# Fitting a Nanobody to a DUF448 Protein

How does a binder grip a surface where small hydrophobic patches lie among charged side chains and exposed loop backbone? It must cover the nonpolar atoms while offering partners to the polar groups it strips of water. This is the problem posed by our target, a DUF448 domain-containing protein from a Clostridiales bacterium. Nothing here has been assayed: all structures and effects on binding are computed predictions.

Target sequence: MAKKIPMRMCVSCRERFAKKDLIRIVASADGTVQVDPTGRMPGRGAYVCHNPECMKKAVEHQQFDRGLHRKVDPDTIRPQLDQVKEDAPEK

Starting nanobody: QVQLQESGGGLVQAGGSLRLSCAASGSGFRKYAIGWYRQAPGKQRELVAVIYGVDTYYADSVKGRFTISRDNAKNTVYLQMDSLRPEDTAVYYCNAQLPTHLGLEYWGQGTQVTVSS

A model of the two together, with the target as the first chain:
Amino acid sequence: MAKKIPMRMCVSCRERFAKKDLIRIVASADGTVQVDPTGRMPGRGAYVCHNPECMKKAVEHQQFDRGLHRKVDPDTIRPQLDQVKEDAPEK
Amino acid sequence: QVQLQESGGGLVQAGGSLRLSCAASGSGFRKYAIGWYRQAPGKQRELVAVIYGVDTYYADSVKGRFTISRDNAKNTVYLQMDSLRPEDTAVYYCNAQLPTHLGLEYWGQGTQVTVSS
Repeated sequence: MAKKIPMRMCVSCRERFAKKDLIRIVASADGTVQVDPTGRMPGRGAYVCHNPECMKKAVEHQQFDRGLHRKVDPDTIRPQLDQVKEDAPEK
Repeated sequence: QVQLQESGGGLVQAGGSLRLSCAASGSGFRKYAIGWYRQAPGKQRELVAVIYGVDTYYADSVKGRFTISRDNAKNTVYLQMDSLRPEDTAVYYCNAQLPTHLGLEYWGQGTQVTVSS
């Protein structure tokens, strides 16, 4: 019987996950859109799960744009997501 | 597991500079986002700067004055603080956090920075 954990929806598959297990993309007040590796950067957030297909679709089909209410440049965000994927715990 | 040790804090006059260091021990240092946070008396801890790979973030209150950098050979992250102001006075904490598992994080003990007017 775990305590309620904050849940968010992956922008791609629309499944709900614990927020801490999702990758956060943040739109800052200055217009910058980037991966938020801390979960604490100020701004509007959108979330994607660790499934590589979800990350790929979120970029290719511009699924972050809707959640962030602004245009997301795929050439900016794709390398950052690739880095997170490479750094994920194995196992 | 990562252990973090901050150093470089002290007393400095407004307009001066300090460089904080966050030395990490443990495996996997490169995988962590390393951040600096600060907490002034009576205020909540706030995010100051983060470095993850080659990407950086700065709070608006420090942009242009603070620079975060990383030396992977020494497992150390630096915060260069220039043009210091009295409102920068705080205990500065180093934090290591996995971007894919945000509940897994480590904190240093903090180092005091005091900026006199």

Numbering runs sequentially along each chain, without an antibody scheme. Each variant is made from, and compared with, the current lead, initially the starting nanobody.

## 1. Tyr57Ile and Thr100Asp

In the binder's CDR2, Tyr57 rests on target Met41 and Pro42. In CDR3, Thr100 touches target His50 and Ala88, and its backbone hydrogen-bonds to that histidine.

The pair is predicted to be strongly deleterious. No reliable pose emerges, so contacts cannot explain the loss, although placing a carboxylate against a partly nonpolar patch may be costly.

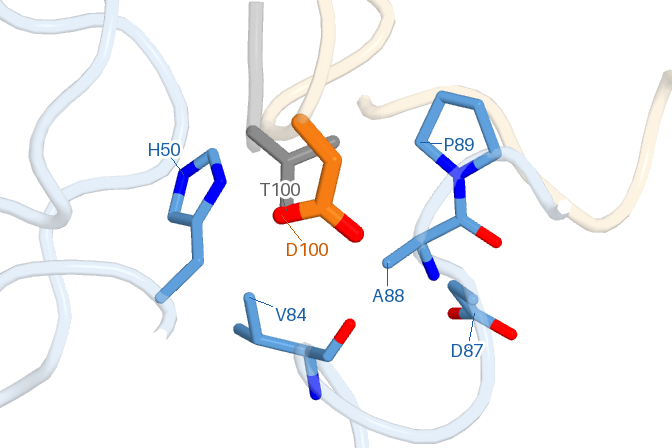
Thr100Asp overlaid on the lead's pose, with the old side chain gray, the new one orange, and target residues including His50 and Ala88 blue. The close-ups each come from a single predicted structure, whose polar contacts are dashed; the text goes by what most predictions agree on, which may be fewer bonds.

## 2. Tyr57Phe and Glu105Arg

One swap removes the hydroxyl from the ring covering target Met41 and Pro42. The other reverses the charge of CDR3's Glu105, which forms a salt bridge with target Arg40.

Together they are predicted to diminish binding. Phe57 keeps the ring's contacts, but Arg105 puts positive charge beside target Arg40. Binder Tyr37 loses its hold on that arginine, and binder Gln97 its hydrogen bond to the target's Thr38 backbone. Repulsion probably unsettles this polar network.

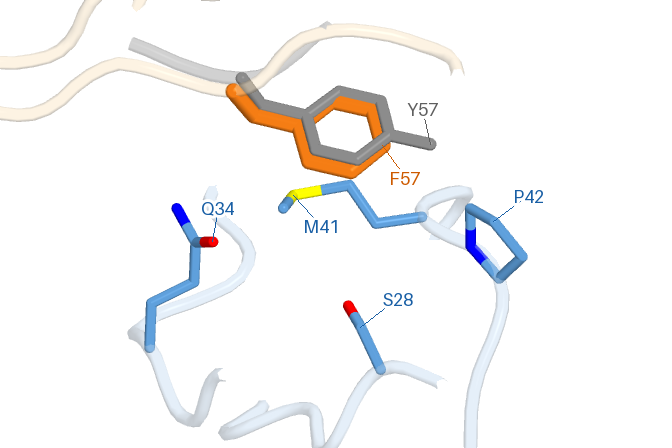
Tyr57Phe beside target Met41 and Pro42.

## 3. Lys31Leu and Tyr52Glu

Lys31 in CDR1 lies against target Asp87. Tyr52 in CDR2 hydrogen-bonds to the same aspartate while covering target Pro37, Gln83 and Val84.

These swaps are predicted to diminish binding sharply, and the nanobody cannot be placed with confidence. Plausibly, it suffers both from losing a broad ring and from becoming more negative near an aspartate.

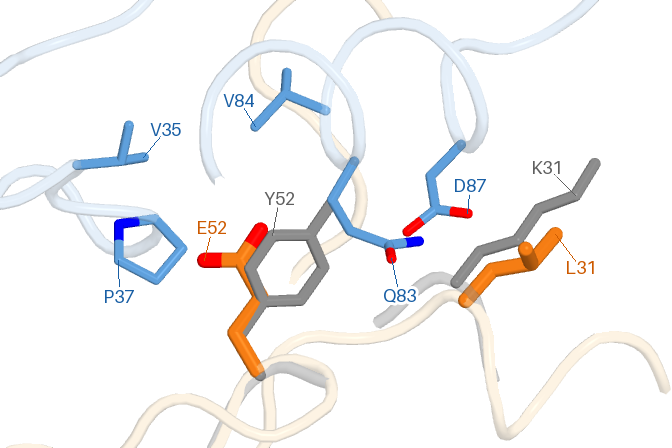
Tyr52Glu and Lys31Leu overlaid on the lead's pose, near target Pro37, Gln83, Val84 and Asp87.

## 4. Ile34Met and Thr100Val

CDR1's Ile34 has no lasting contact with the target. Thr100, beside target His50 and Ala88, trades its hydroxyl for a methyl group.

The predicted effect is neutral, and the lead stands. Val100 keeps the old contacts, including the backbone hydrogen bond, and both it and binder Pro99 reach target Val84. The threonine hydroxyl therefore seems dispensable.

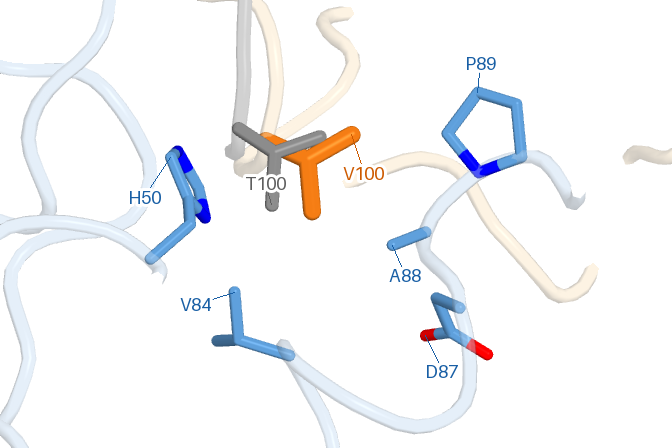
Thr100Val among target His50, Val84 and Ala88.

## 5. Asp55Glu and Tyr57Arg

In CDR2, Asp55 touches target Gln80 and is lengthened by one carbon. Tyr57, over target Met41 and Pro42, gives way to a positive side chain.

A strongly deleterious effect is predicted. The pose is too uncertain to supply contacts, but methionine and proline would offer little compensation for desolvating arginine.

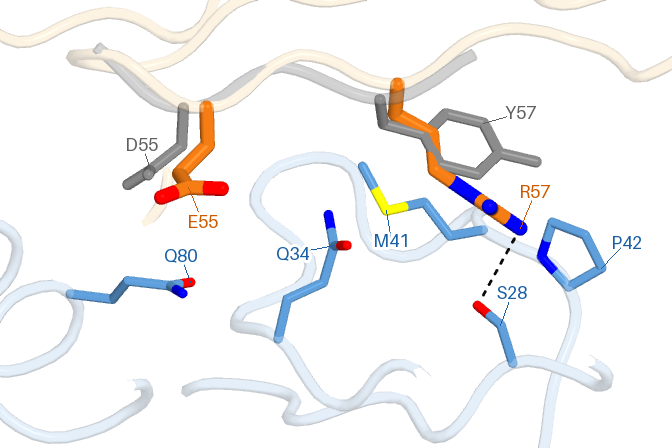
Tyr57Arg and Asp55Glu with target Met41, Pro42 and Gln80.

## 6. Val50Glu and Tyr57Phe

CDR2's Val50 sits against target Thr38, while Tyr57 covers target Met41 and Pro42.

This combination is predicted to diminish binding greatly, leaving no dependable pose. Because Phe57 preserves its contacts in variant 2, suspicion falls on Glu50, which may bury a charge where a small hydrocarbon fits.

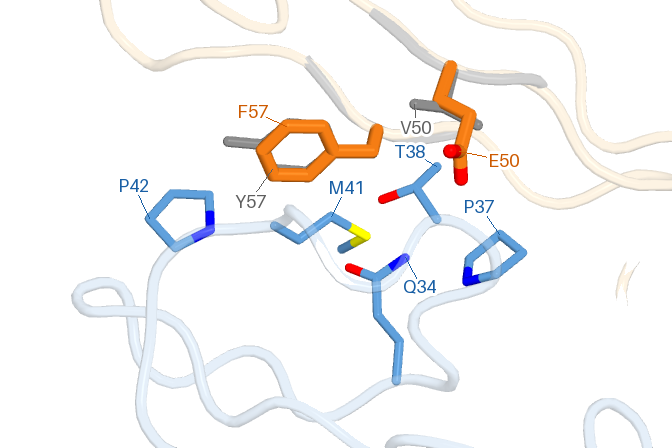
Tyr57Phe and Val50Glu overlaid on the lead's pose, near target Thr38, Met41 and Pro42.

## 7. Tyr57Gly and Gln97Asn

Glycine removes the ring from target Met41 and Pro42. Asparagine shortens CDR3's Gln97, which hydrogen-bonds to target Arg40 and the backbone of target Thr38.

The variant is predicted to be neutral and is not kept. Gly57 only grazes target Gln34 and Met41, Asn97 bonds to the target's Pro37 backbone, and binder Asp60 approaches the like-charged target Asp30. These contacts do not explain the tolerance, but the ring appears nonessential, at least alongside Asn97.

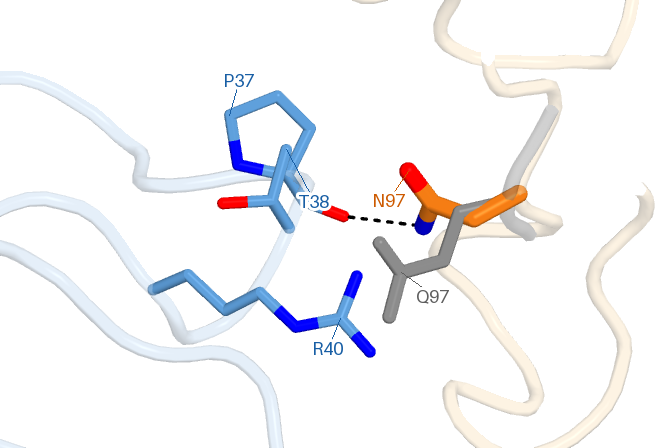
Gln97Asn beside target Pro37, Thr38 and Arg40.

## 8. Tyr52Phe and Leu98Val

Tyr52 gives up the hydroxyl that bonds to target Asp87. Leu98 in CDR3, which merely brushes target Pro37 and Pro89, becomes smaller.

The prediction is neutral, so the lead is unchanged. Val98 makes no persistent contact, while Phe52 still covers target Pro37, Gln83 and Val84. The ring's packing probably matters more than the hydrogen bond.

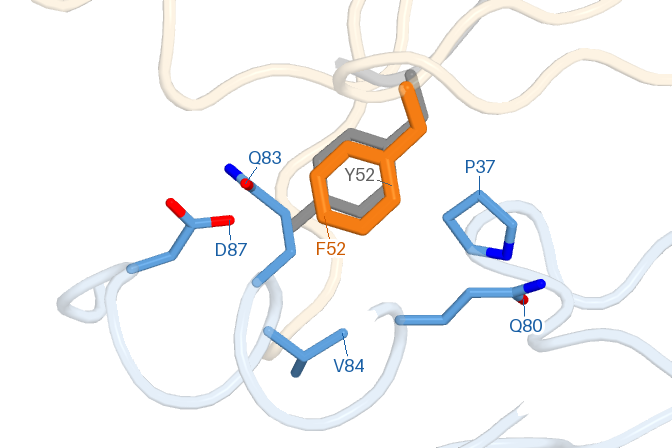
Tyr52Phe with target Pro37, Gln83, Val84 and Asp87.

## 9. Tyr57Met and Thr100Leu

A flexible chain replaces the ring on target Met41 and Pro42, and a larger hydrocarbon replaces threonine beside target His50 and Ala88.

The swaps are predicted to be deleterious. With no trustworthy pose, the cause stays open. Leucine may fit less easily than valine, which matches threonine's shape.

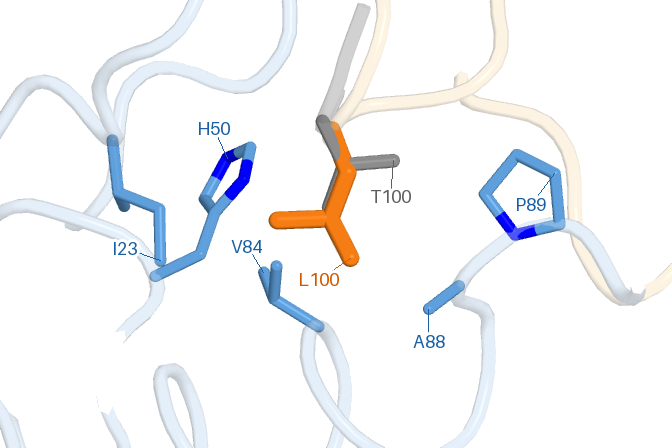
Thr100Leu near target His50, Val84 and Ala88.

## 10. Tyr57Gly and Thr100Arg

The ring over target Met41 and Pro42 is removed again, now with arginine replacing the threonine at target His50 and Ala88.

This pairing is predicted to diminish binding. Gly57 scarcely reaches the target, whereas Arg100 keeps the old contacts and adds hydrogen bonds to target His50 and the backbone of target Val84. Since variant 7 tolerates Gly57, arginine is the likelier cause: its new bonds may not repay the cost of confining a long, charged chain.

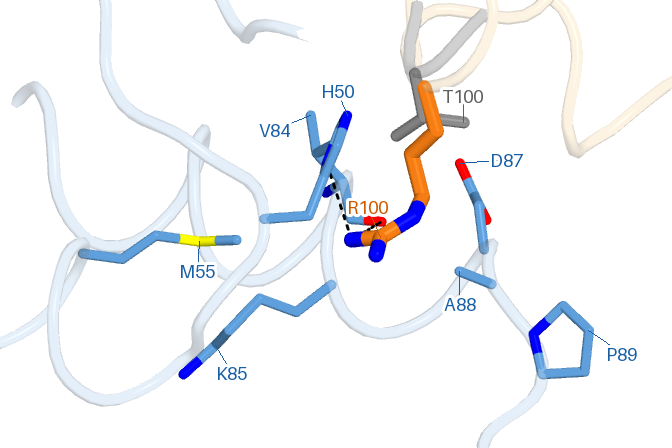
Thr100Arg among target His50, Val84 and Ala88.

## 11. Val50Ile and Gly103Asp

Val50, against target Thr38, gains a carbon. Gly103 in CDR3, which skims target Lys20, gains a carboxylate.

The result is predicted to be neutral, and neither swap is retained. Ile50 extends to target Met41, Asp103 forms a salt bridge with target Lys20, and binder His101 meets target Pro89. The bridge may add little because water already solvates both charges well.

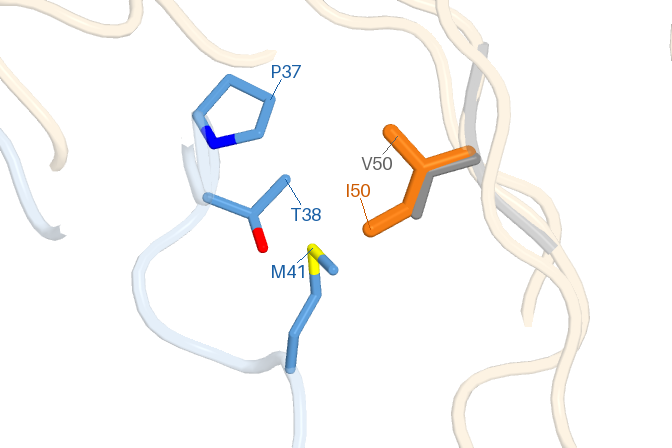
Val50Ile beside target Pro37, Thr38 and Met41.

## 12. Gly53Ser and Asp55Phe

Both swaps lie in CDR2, where Gly53 has no stable target contact and Asp55 touches target Gln80 on a helix.

The pair is predicted to boost binding and becomes the current lead. Ser53 hydrogen-bonds to target Gln83, and Phe55 lies across target Pro79 and Gln80. Nearby, binder Tyr52 gains a bond to the helix backbone, and binder Val50 reaches target Met41. Fuller coverage of the helix is the likely reason, though neither swap is tested alone.

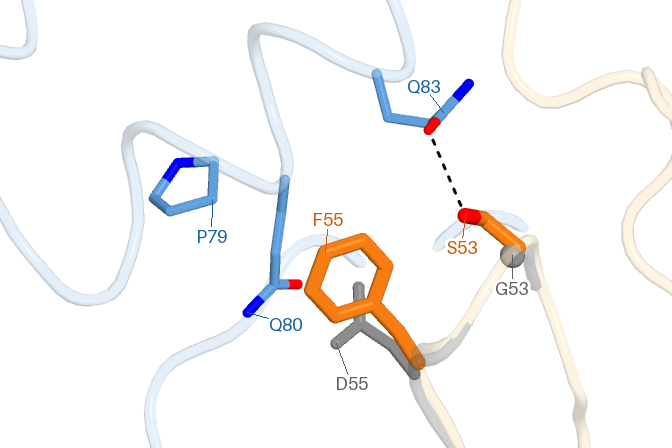
Asp55Phe and Gly53Ser with target Pro79, Gln80 and Gln83.

## 13. Pro99Val and His101Tyr

In the new lead's CDR3, Pro99 contacts target Pro37, and His101 contacts target Lys20.

These swaps are predicted to be beneficial, and they join Ser53 and Phe55 in the current lead. Val99 spans target Pro37 and Val84, while Tyr101 covers target Lys20 and Asp21. Broader packing may account for the gain, as may freeing the backbone from proline's constraint. The credit belongs to the pair.

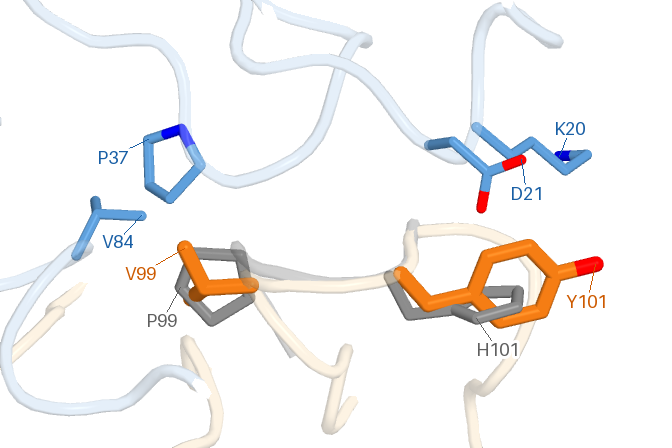
Pro99Val and His101Tyr with target Lys20, Asp21, Pro37 and Val84.

## 14. Tyr57Glu and Val99Trp

Tyr57 now rests on target Met41 alone, and Val99 sits against target Pro37 and Val84.

Replacing them is predicted to be severely deleterious, and no convincing pose remains. Tryptophan may overfill the space that valine occupies, and glutamate is a poor chemical match for methionine.

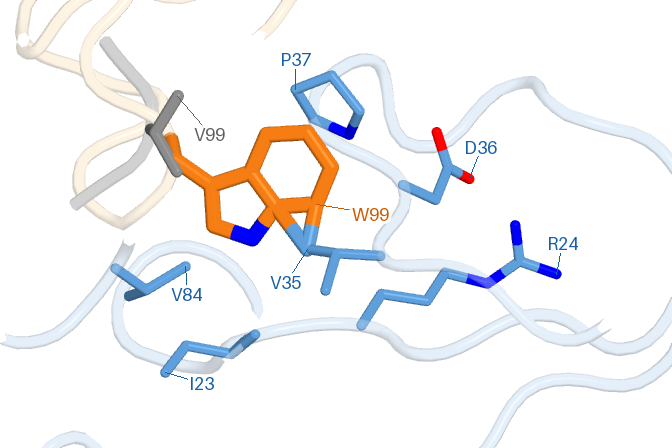
Val99Trp near target Val35, Pro37 and Val84.

## 15. Tyr57Val and Tyr101Phe

The tyrosine on target Met41 shrinks to valine, and the one on target Lys20 and Asp21 loses its hydroxyl.

The changes are predicted to diminish binding greatly. Phe101 keeps its neighbours, Val57 touches target Pro37 and Met41, and binder Phe55 gains target Val35. However, framework residues Tyr37 and Leu47 lose their packing against target Arg40 and Met41, respectively, and binder Tyr52 loses a bond to the target's Gln83 backbone. This suggests that the nanobody sits differently, with either swap potentially responsible.

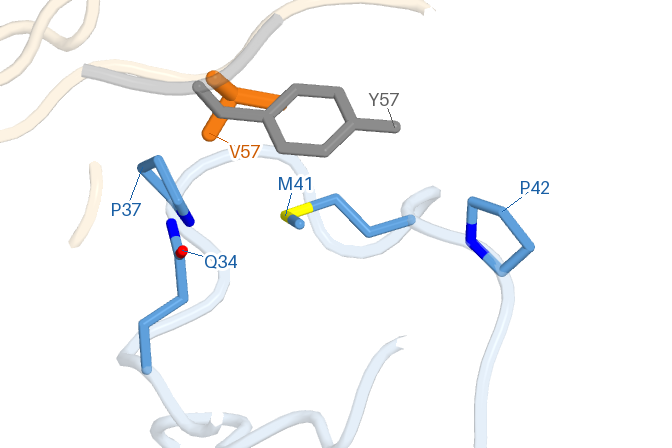
Tyr57Val beside target Pro37, Met41 and Pro42.

## 16. Ser53Val and Leu102Tyr

Ser53 hydrogen-bonds to target Gln83. CDR3's Leu102 touches target Lys20 and Thr38 and bonds to that lysine backbone to backbone.

A deleterious effect is predicted. Val53 still touches the glutamine but loses the hydrogen bond. Tyr102 keeps leucine's contacts and adds bonds to the backbones of target Arg24 and Asp36, yet binder Gln97 loses its bonds to target Thr38 and Arg40. The new interactions apparently fail to offset the lost ones.

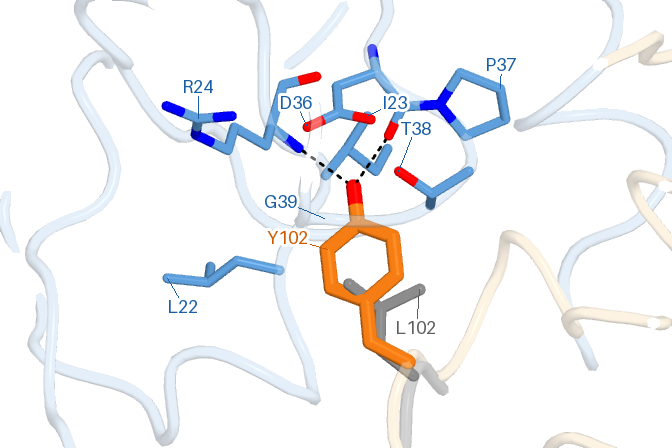
Leu102Tyr among target Arg24, Asp36, Thr38 and Gly39.

## 17. Lys31Asp and Tyr52Ser

Lys31 neighbours target Asp87. Tyr52 covers target Pro37, Gln83 and Val84, bonding to the aspartate and to the glutamine's backbone.

The variant is predicted to be strongly deleterious, and its pose is unresolved. As in variant 3, the likely causes are loss of the ring and added negative charge near target Asp87.

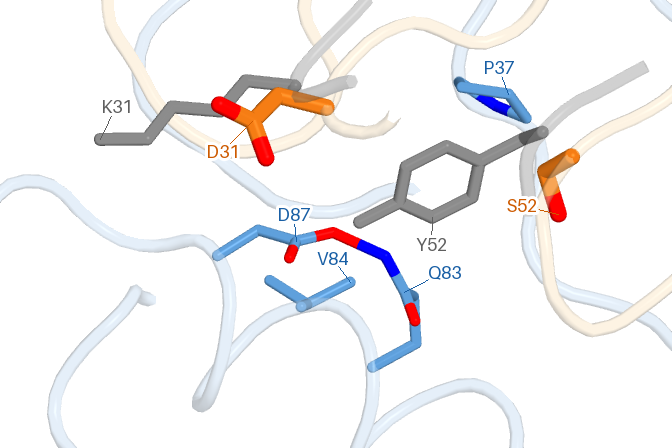
Tyr52Ser and Lys31Asp with target Pro37, Gln83, Val84 and Asp87.

## What the target asks of a binder

The best design overall is variant 13, carrying Gly53Ser, Asp55Phe, Pro99Val and His101Tyr. Together these are predicted to boost binding greatly over the start, with moderate confidence in the modelled interface.

Final nanobody: QVQLQESGGGLVQAGGSLRLSCAASGSGFRKYAIGWYRQAPGKQRELVAVIYSVFTYYADSVKGRFTISRDNAKNTVYLQMDSLRPEDTAVYYCNAQLVTYLGLEYWGQGTQVTVSS

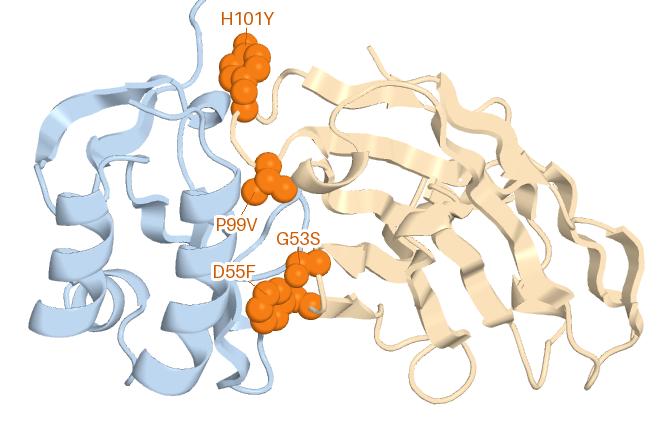
The final complex, with the target pale blue, the binder pale orange, and side chains that differ from the start as orange spheres.

Along the target helix bearing Gln80 and Val84, the predictions favor aromatic rings at binder positions 52 and 55, with a small hydrogen-bonding side chain at 53. In CDR3 they favor compact residues at 99 and 100, tyrosine at 101 and leucine at 102. Around target Thr38 to Met41, they support a modest hydrophobic residue at binder position 50, and keeping binder Tyr37 and Glu105 as partners for target Arg40. Tyrosine is the safest choice at binder position 57, although glycine is tolerated in one pairing.

Because every swap comes with a partner, the warnings are inferences. The predictions disfavor like charges near target Arg40 or Asp87, charged side chains at binder positions 50, 57 and 100, and extra bulk in CDR3 that crowds the fit or displaces existing hydrogen bonds.